# Mutating a nanobody against the flagellar assembly factor FliW

The surface that this nanobody covered on FliW, a flagellar assembly factor from Thalassospira, was a largely hydrophobic patch of beta strands, bordered by loops carrying aromatic and charged side chains.

Target sequence: MKTDQQEDAMATTTGPNTTTTDAVPSAVKLTTLFGEREFVWDKAIYFPAGLKGFPDHNVFALASFPGESGNAFLLMQCLTEPELAFIVAPYNLESDTIRPEHLEQAFAIHGIKKNDGAVLLIVTLHKPDDGPVSMSVNLRAPIIIDTGRQAAYQHHLPEAGGYSFHHELG

Starting nanobody: QVQLVESGGGLVRPGGSLRLSCAASGSDFVAIAMGWYRQAPGKQRELVARITFNGFTDYADSVKGRFTISRDNAKNAVYLQMNSLKPEDTAVYYCNARFGSGMIKEYWGQGTQVTVSS

Predicted structure:
Amino acid sequence: MKTDQQEDAMATTTGPNTTTTDAVPSAVKLTTLFGEREFVWDKAIYFPAGLKGFPDHNVFALASFPGESGNAFLLMQCLTEPELAFIVAPYNLESDTIRPEHLEQAFAIHGIKKNDGAVLLIVTLHKPDDGPVSMSVNLRAPIIIDTGRQAAYQHHLPEAGGYSFHHELG
Amino acid sequence: QVQLVESGGGLVRPGGSLRLSCAASGSDFVAIAMGWYRQAPGKQRELVARITFNGFTDYADSVKGRFTISRDNAKNAVYLQMNSLKPEDTAVYYCNARFGSGMIKEYWGQGTQVTVSS
């Protein structure tokens, strides 16, 4: 029932501190989906390989949706491109929706200690012409987070697992 | 291609009410956020109200308590109930919608005139 494990891990992740040069600010202001927000570089998450389709966008931060009743969704905002952002949902590591061995393999491939691993899924909001609105998650290519290093990777799970790019929620 | 269709503007006396409507067509996705901005002559466009797909609202201080934003996700529609209108509310009102995961795409309506005059 509780799925905020990944969110808690992300909320405690620290990003790079100030550089050794005097001119770099400790924070950046961006216009997000919810207006102007300030992001602290100490909380930034580094994506060494970017995301699929965005290999050169390497720095993101998480923001909760206001109101916080239900931490089911987070905003994952690129800090170097204000128009690049994703809605993400934390994955419950106690779930068997992703086979545990596939997550263990993903953590091992990226050198992530088991207790440091967290998982986010990219969310899509669907509005079909003749059906109800729905939500899906990209279960095939989850975001694997190393909370100890504040780094993340979009990892493609094995095809043998049968994971959908648009796994329906509910 | 996404298009925003606005309605509900007009001329009203101070203290009156109007209801603005806007719907987005041409998308297979729910808008992540929709809202209303306004621009009076000689002034910069300003946020009036915004609502996210999950119901969080944000209002300009000048309209709090008088204006109410709501939305219908299935229609990709957003509504602005404007009560206790003042001459200072006179402006062109623009519908705004933001879509996407990845590169966010922002769309604007053509604008609808609201005039509050005695």
């Amino acid at each position: 029932m509780k799925t905020d494990q990944q969110e808690d891990a992300m909320a405690t992740t620290t990003g790079p501190n100030t550089t050794t040069t005097d001119a770099v600010p400790s924070a950046v202001k961006l216009t997000t989906l919810f207006g102007e927000r300030e992001f602290v570089w100490d909380k930034a998450i580094y994506f060494p390989a970017g995301l699929k389709g965005f290999p050169d966008h390497n720095v993101f931060a998480l923001a909760s949706f206001p109101g916080e009743s239900g931490n089911a969704f987070l905003l994952m905002q690129c800090l170097t491109e204000p128009e690049l952002a994703f809605i993400v949902a934390p994955y419950n590591l106690e779930s068997d929706t992703i086979r545990p061995e596939h997550l263990e393999q993903a953590f091992a491939i990226h050198g992530i200690k088991k207790n440091d691993g967290a998982v986010l899924l990219i969310v899509t909001l669907h509005k079909p012409d003749d059906g109800p609105v729905s939500m899906s998650v990209n279960l095939r290519a989850p975001i694997i987070i190393d909370t100890g290093r504040q780094a993340a990777y979009q990892h493609h799970l094995p095809e043998a697992g049968g994971y959908s790019f648009h796994h329906e929620l509910g | 291609q996404v298009q925003l269709v606005e309605s509900g503007g007009g001329l009203v006396r101070p203290g009156g009410s109007l209801r603005l409507s806007c719907a987005a067509s041409g998308s297979d996705f729910v808008a992540i956020a929709m809202g209303w901005y306004r621009q009076a002559p000689g002034k910069q466009r300003e946020l009036v109200a915004r609502i996210t797909f999950n119901g969080f609202t944000d209002y300009a201080d000048s309209v709090k308590g008088r204006f109410t934003i709501s939305r219908d996700n299935a229609k990709n529609a957003v509504y602005l109930q404007m009560n206790s209108l003042k001459p200072e509310d006179t402006a062109v009102y623009y519908c705004n919608a933001r879509f996407g995961s990845g590169m966010i795409k922002e769309y604007w309506g053509q604008g609808t005139q609201v005039t509050v005059s005695s």

Residues are numbered sequentially along each chain, without an antibody numbering scheme. All structures and binding outcomes here were computed, and none was measured. At each step a script mutated the best design so far, called the reference, and the variant was compared with it. Mutations always belong to the nanobody, and FliW residues are marked as the target's.

## Step 1: R50H, N54Y and G102F

R50H and N54Y in CDR2, together with G102F in CDR3, scored far below the reference. Originally, R50 lay against target F34 and hydrogen-bonded to its backbone, N54 touched target F65, and G102 formed a backbone hydrogen bond with target A85. The variant could not be placed reliably on FliW. Histidine has less reach than arginine and the other two mutations added bulk, but their effects could not be separated.

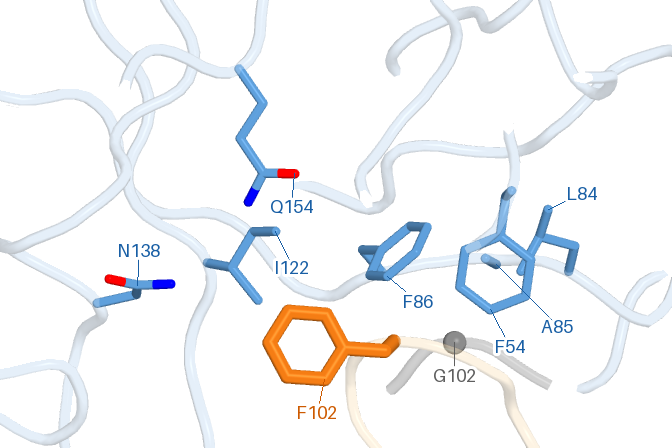
G102F near target F54, A85, F86 and I122, with the old side chain in gray, the new one in orange and target residues in blue. In every panel, a dashed line is a polar contact in that particular model; the text follows the consensus of the predictions, so the two can differ.

## Step 2: M103P

M103P in CDR3 scored below the reference. Methionine had reached target F54, E81, E83 and L84, whereas the compact proline ring met target F54 and F86. Elsewhere, contacts were both gained and lost, with F53 leaving target I87 and framework N76 leaving target K127. In this loop, proline apparently did not make up for the longer side chain.

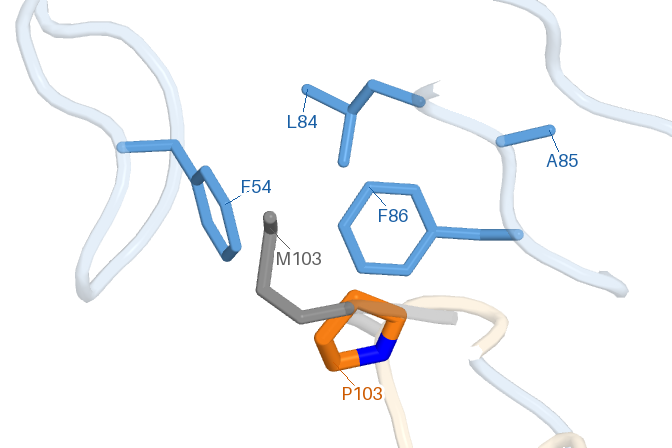
M103P beside target F54, L84 and F86, with the old binder laid onto the new pose.

## Step 3: F53Y

With F53Y in CDR2, the design scored far below the reference. Phenylalanine had nestled among target F65, F73, I87 and L125, and the tyrosine variant had no dependable binding pose. The only addition was a hydroxyl group, which suggests that this hydrophobic pocket lacked either room for it or a hydrogen-bonding partner.

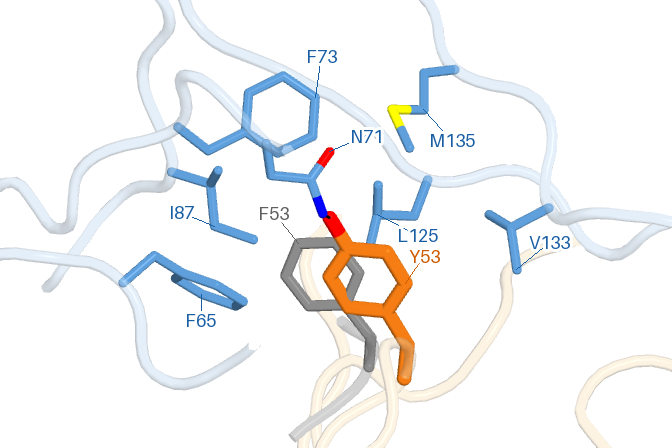
F53Y among target F65, F73, I87 and L125.

## Step 4: D58G

D58G, also in CDR2, scored far below the reference. The aspartate had only grazed target F34, yet without it the position of the nanobody became uncertain. Target contacts did not explain this. Glycine may have loosened the nanobody's own structure, or removed support for a neighboring side chain.

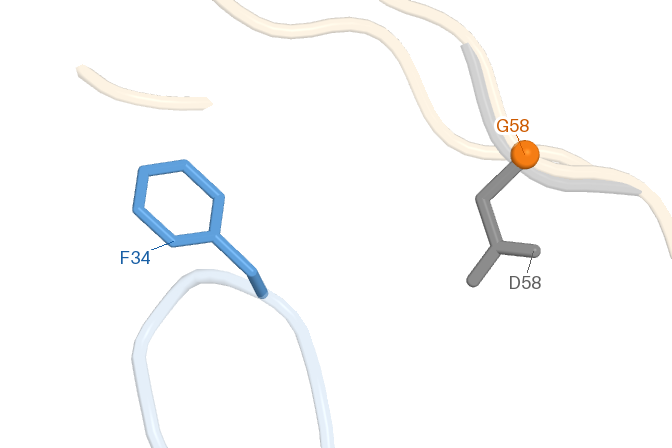
D58G near target F34, with the variant laid onto the earlier design's pose.

## Step 5: F56Y, S101D and M103P

Combining F56Y in CDR2 with S101D and M103P in CDR3 gave a design that scored above the reference, and all three were carried forward. Y56 kept the old contact with target P66 and added target G67. S101 had only skimmed the strands, while D101 hydrogen-bonded to target T124 and H166, both suitable donors for a carboxylate. P103 again settled against target F54 and F86.

The pose shifted too, bringing F29 to target H126 and taking D28 away from the like charge of target D129. Since proline alone had lowered the score, at least one of its companions evidently mattered, though this step could not say which.

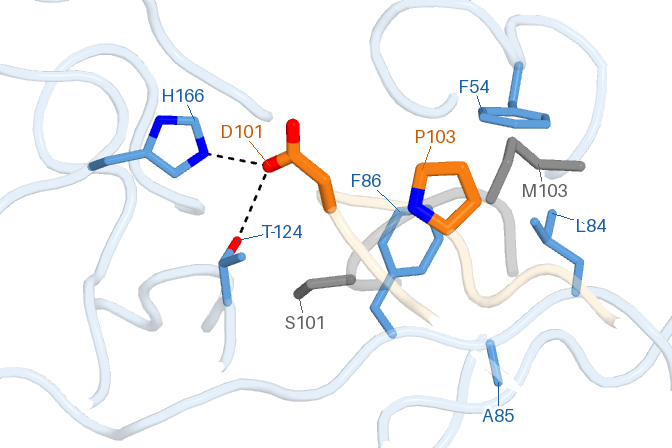
M103P and S101D with target F54, F86, T124 and H166, the old binder laid onto the new pose.

## Step 6: Y56N

Y56N in CDR2 scored about level with the reference and was not kept. Asparagine still touched target P66 but no longer reached target G67, and R50 lost its hydrogen bond to the backbone of target F34. An aromatic ring therefore seemed dispensable at position 56, which made F56Y a less likely source of the previous gain.

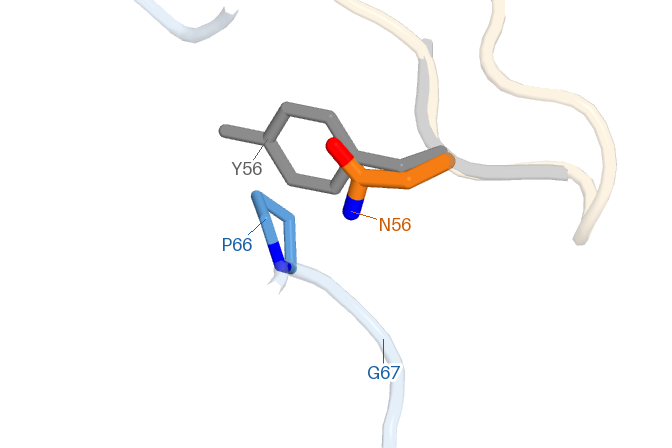
Y56N next to target P66 and G67.

## Step 7: V30L

The CDR1 mutation V30L scored above the reference and was adopted. Like valine, leucine formed a backbone hydrogen bond with target L125 and lay against target L125, K127 and V133. The contact with target H126 disappeared, as did those of F29 with target H126 and F53 with target M135. The contacts alone thus did not account for the gain, though the longer side chain may have fitted this hydrophobic spot more snugly.

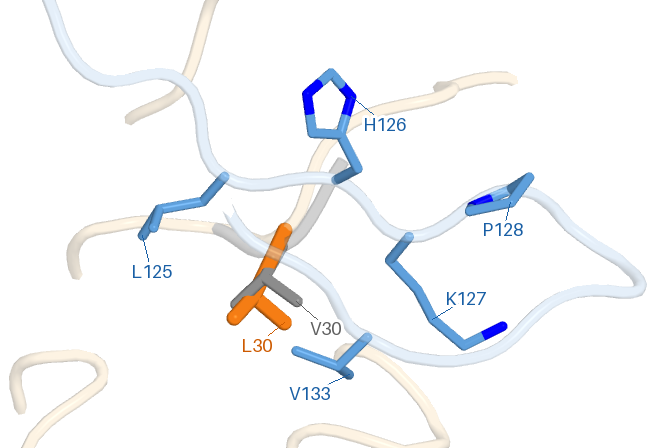
V30L alongside target L125, H126, K127 and V133.

## Step 8: G102F

Tried by itself, G102F in CDR3 scored far below the reference. Glycine had made only glancing contact with the strands, and phenylalanine now pressed against target F86 and I122. Next door, however, D101 lost its hydrogen bonds to both target T124 and H166. The ring probably displaced the loop, or removed a backbone shape that glycine allowed, at a cost greater than the new packing repaid.

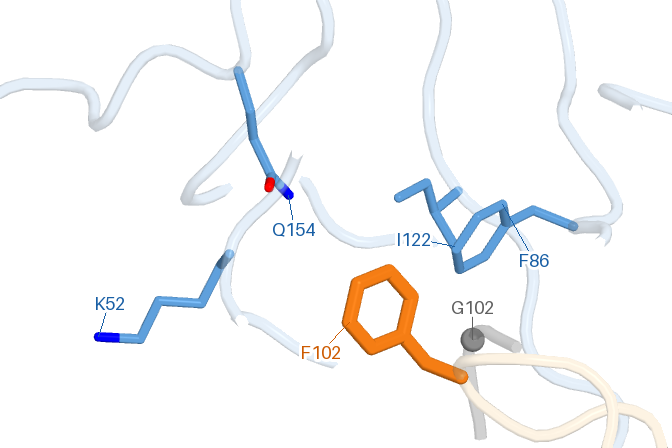
G102F near target F86 and I122.

## Step 9: L30Y, R98L and E106W

A variant carrying L30Y in CDR1, with R98L and E106W in CDR3, scored far below the reference. Y30 kept the backbone bond to target L125 but traded target K127 for H126. R98 had touched target L33 and hydrogen-bonded to its backbone, whereas L98 met target F34. W106 rested on target L33, which glutamate had only brushed. The two large rings may have fitted poorly, but the contacts revealed no clear culprit.

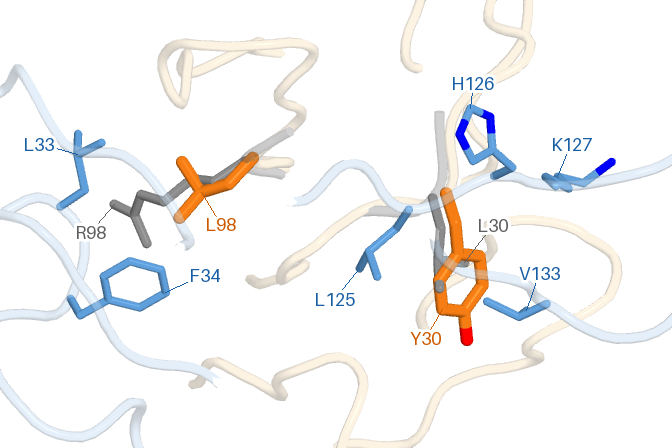
L30Y and R98L with target L33, F34, L125, H126 and K127.

## Step 10: I104Y

I104Y in CDR3 sent the score far below that of the reference. Isoleucine had been lodged among target L33, F34, A85 and F86, with a backbone hydrogen bond to target A85. Tyrosine lost all of this and retained just a faint contact with target E83. The site appeared to suit a branched aliphatic side chain, and the larger ring probably could not fit while the backbones stayed paired.

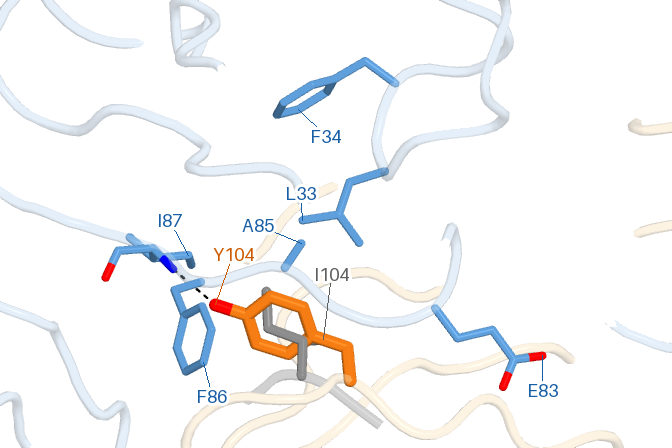
I104Y with target L33, F34, E83, A85 and F86.

## Step 11: D28H

After D28H in CDR1, the design scored about the same as the reference, so aspartate stayed. Both residues hydrogen-bonded to target K127 from backbone to backbone. Such a bond needs no particular side chain, which likely explains the tolerance.

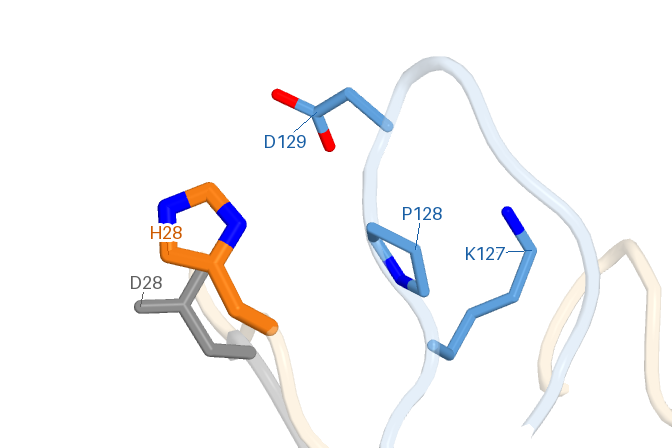
D28H beside target K127, P128 and D129.

## Step 12: D101N

D101N in CDR3 scored below the reference. Aspartate's hydrogen bonds to target T124 and H166 faded to marginal contacts, and I32, A33 and I104 all lost touch with target F34. Asparagine is nearly the same size but neutral, with one acceptor oxygen replaced by a donor group. This pointed to the carboxylate itself as useful, and supported a role for S101D in step 5.

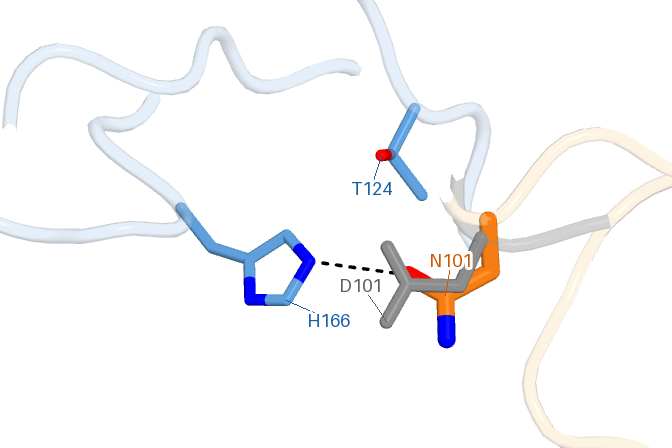
D101N facing target T124 and H166.

## Step 13: R98L

On its own, R98L in CDR3 scored above the reference and replaced it. Leucine gave up arginine's hydrogen bond to the backbone of target L33, but lay against both target L33 and F34, while T52 picked up target P66. A nonpolar side chain plausibly suited this greasy loop better than a charged one. The drop in step 9 therefore probably came from L30Y, E106W or the combination.

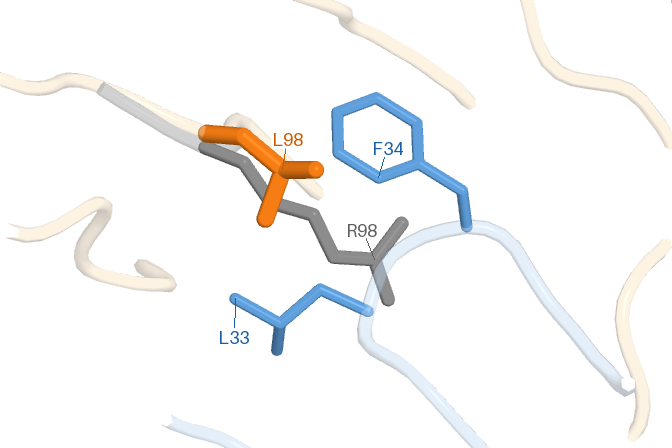
R98L against target L33 and F34.

## Step 14: S27F

S27F in CDR1 scored roughly even with the reference and was left behind. Serine had been at the fringe of target K127 and D129, and phenylalanine scarcely reached target K127. A few contacts changed elsewhere, but the ring itself seemed to find no surface to cover.

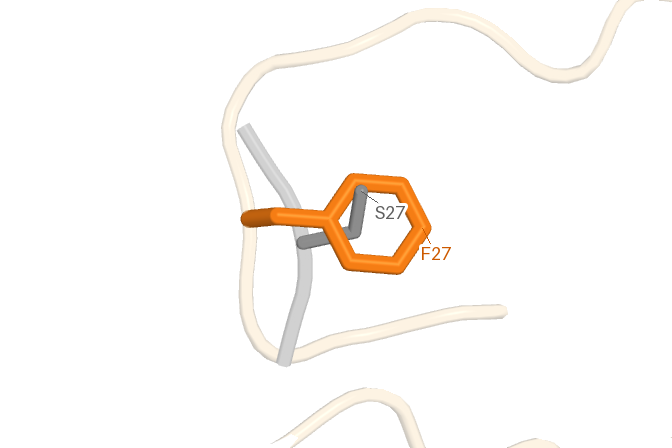
S27F, with no target residue close enough to be drawn.

## Step 15: G100E, G102D and P103Y

Three CDR3 mutations, G100E, G102D and P103Y, together scored far below the reference. Like the glycines they replaced, E100 and D102 made only slight contact with the target. Y103 added target L84 to proline's contacts with target F54 and F86, but D101 lost its hydrogen bond and packing with target T124. Extra negative charge near hydrophobic strands, or an altered loop shape, could have been responsible, and no single mutation could be blamed.

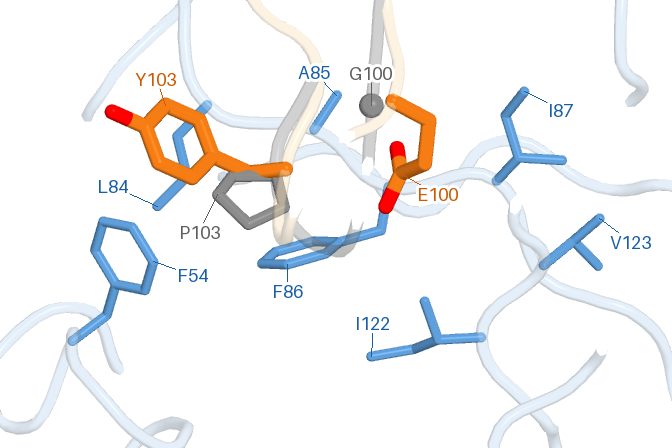
P103Y and G100E near target F54, L84, F86, I87 and I122.

## Step 16: I32L, R50I and L98S

The set of I32L in CDR1, R50I in CDR2 and L98S in CDR3 scored below the reference. L32 kept target F34 and I87 but exchanged target F65 for L125. I50 lacked arginine's hydrogen bond and packing with target F34, and S98 made no lasting contact where leucine had covered target L33 and F34. A thinner hold on that loop was a plausible cause, although the mutations were not tested separately.

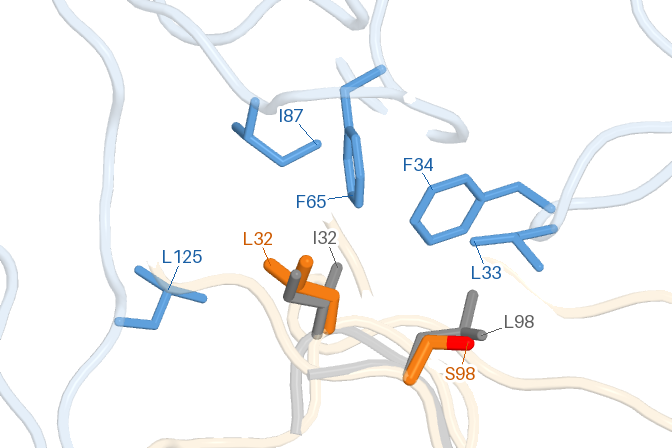
I32L and L98S with target L33, F34, F65, I87 and L125.

## The resulting design

The best design came from step 13 and carried V30L, F56Y, R98L, S101D and M103P. It scored far above the starting nanobody, with a confidently predicted interface.

Final nanobody: QVQLVESGGGLVRPGGSLRLSCAASGSDFLAIAMGWYRQAPGKQRELVARITFNGYTDYADSVKGRFTISRDNAKNAVYLQMNSLKPEDTAVYYCNALFGDGPIKEYWGQGTQVTVSS

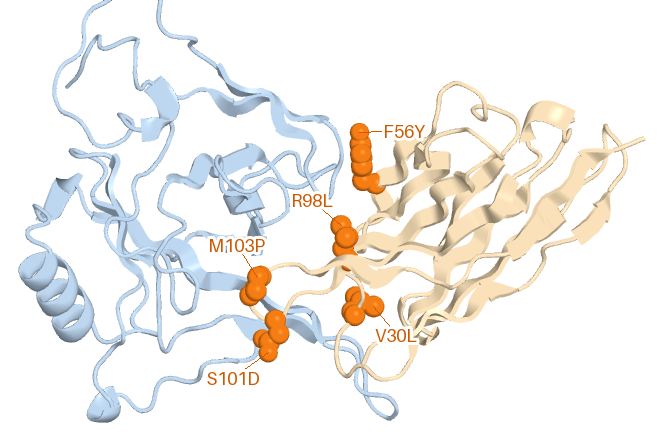
The whole final complex, with FliW in pale blue, the nanobody in pale orange and the side chains that differ from the start as orange spheres.

## What FliW wants from a binder

The predictions favored closely fitted hydrophobic side chains: leucine at 30 against target L125 and V133, phenylalanine at 53 by target F65 and L125, leucine at 98 over target L33 and F34, and isoleucine at 104 between that loop and target F86. Positions 30 and 104 also anchored the nanobody through backbone hydrogen bonds to target L125 and A85.

Among polar side chains, the predictions preferred aspartate to asparagine at 101, facing target T124 and H166. They also supported keeping D58, despite its slight contact, and glycine at 102. R50 and I32 contacted target F34 but were never mutated alone, and proline at 103 appeared in an improved design only with other changes. Positions 27, 28 and 56 tolerated the substitutions tried.

The main thing to avoid was ill-fitting bulk. Tyrosine at 53 or 104 and phenylalanine at 102 each sharply weakened predicted binding, even on a surface this hydrophobic.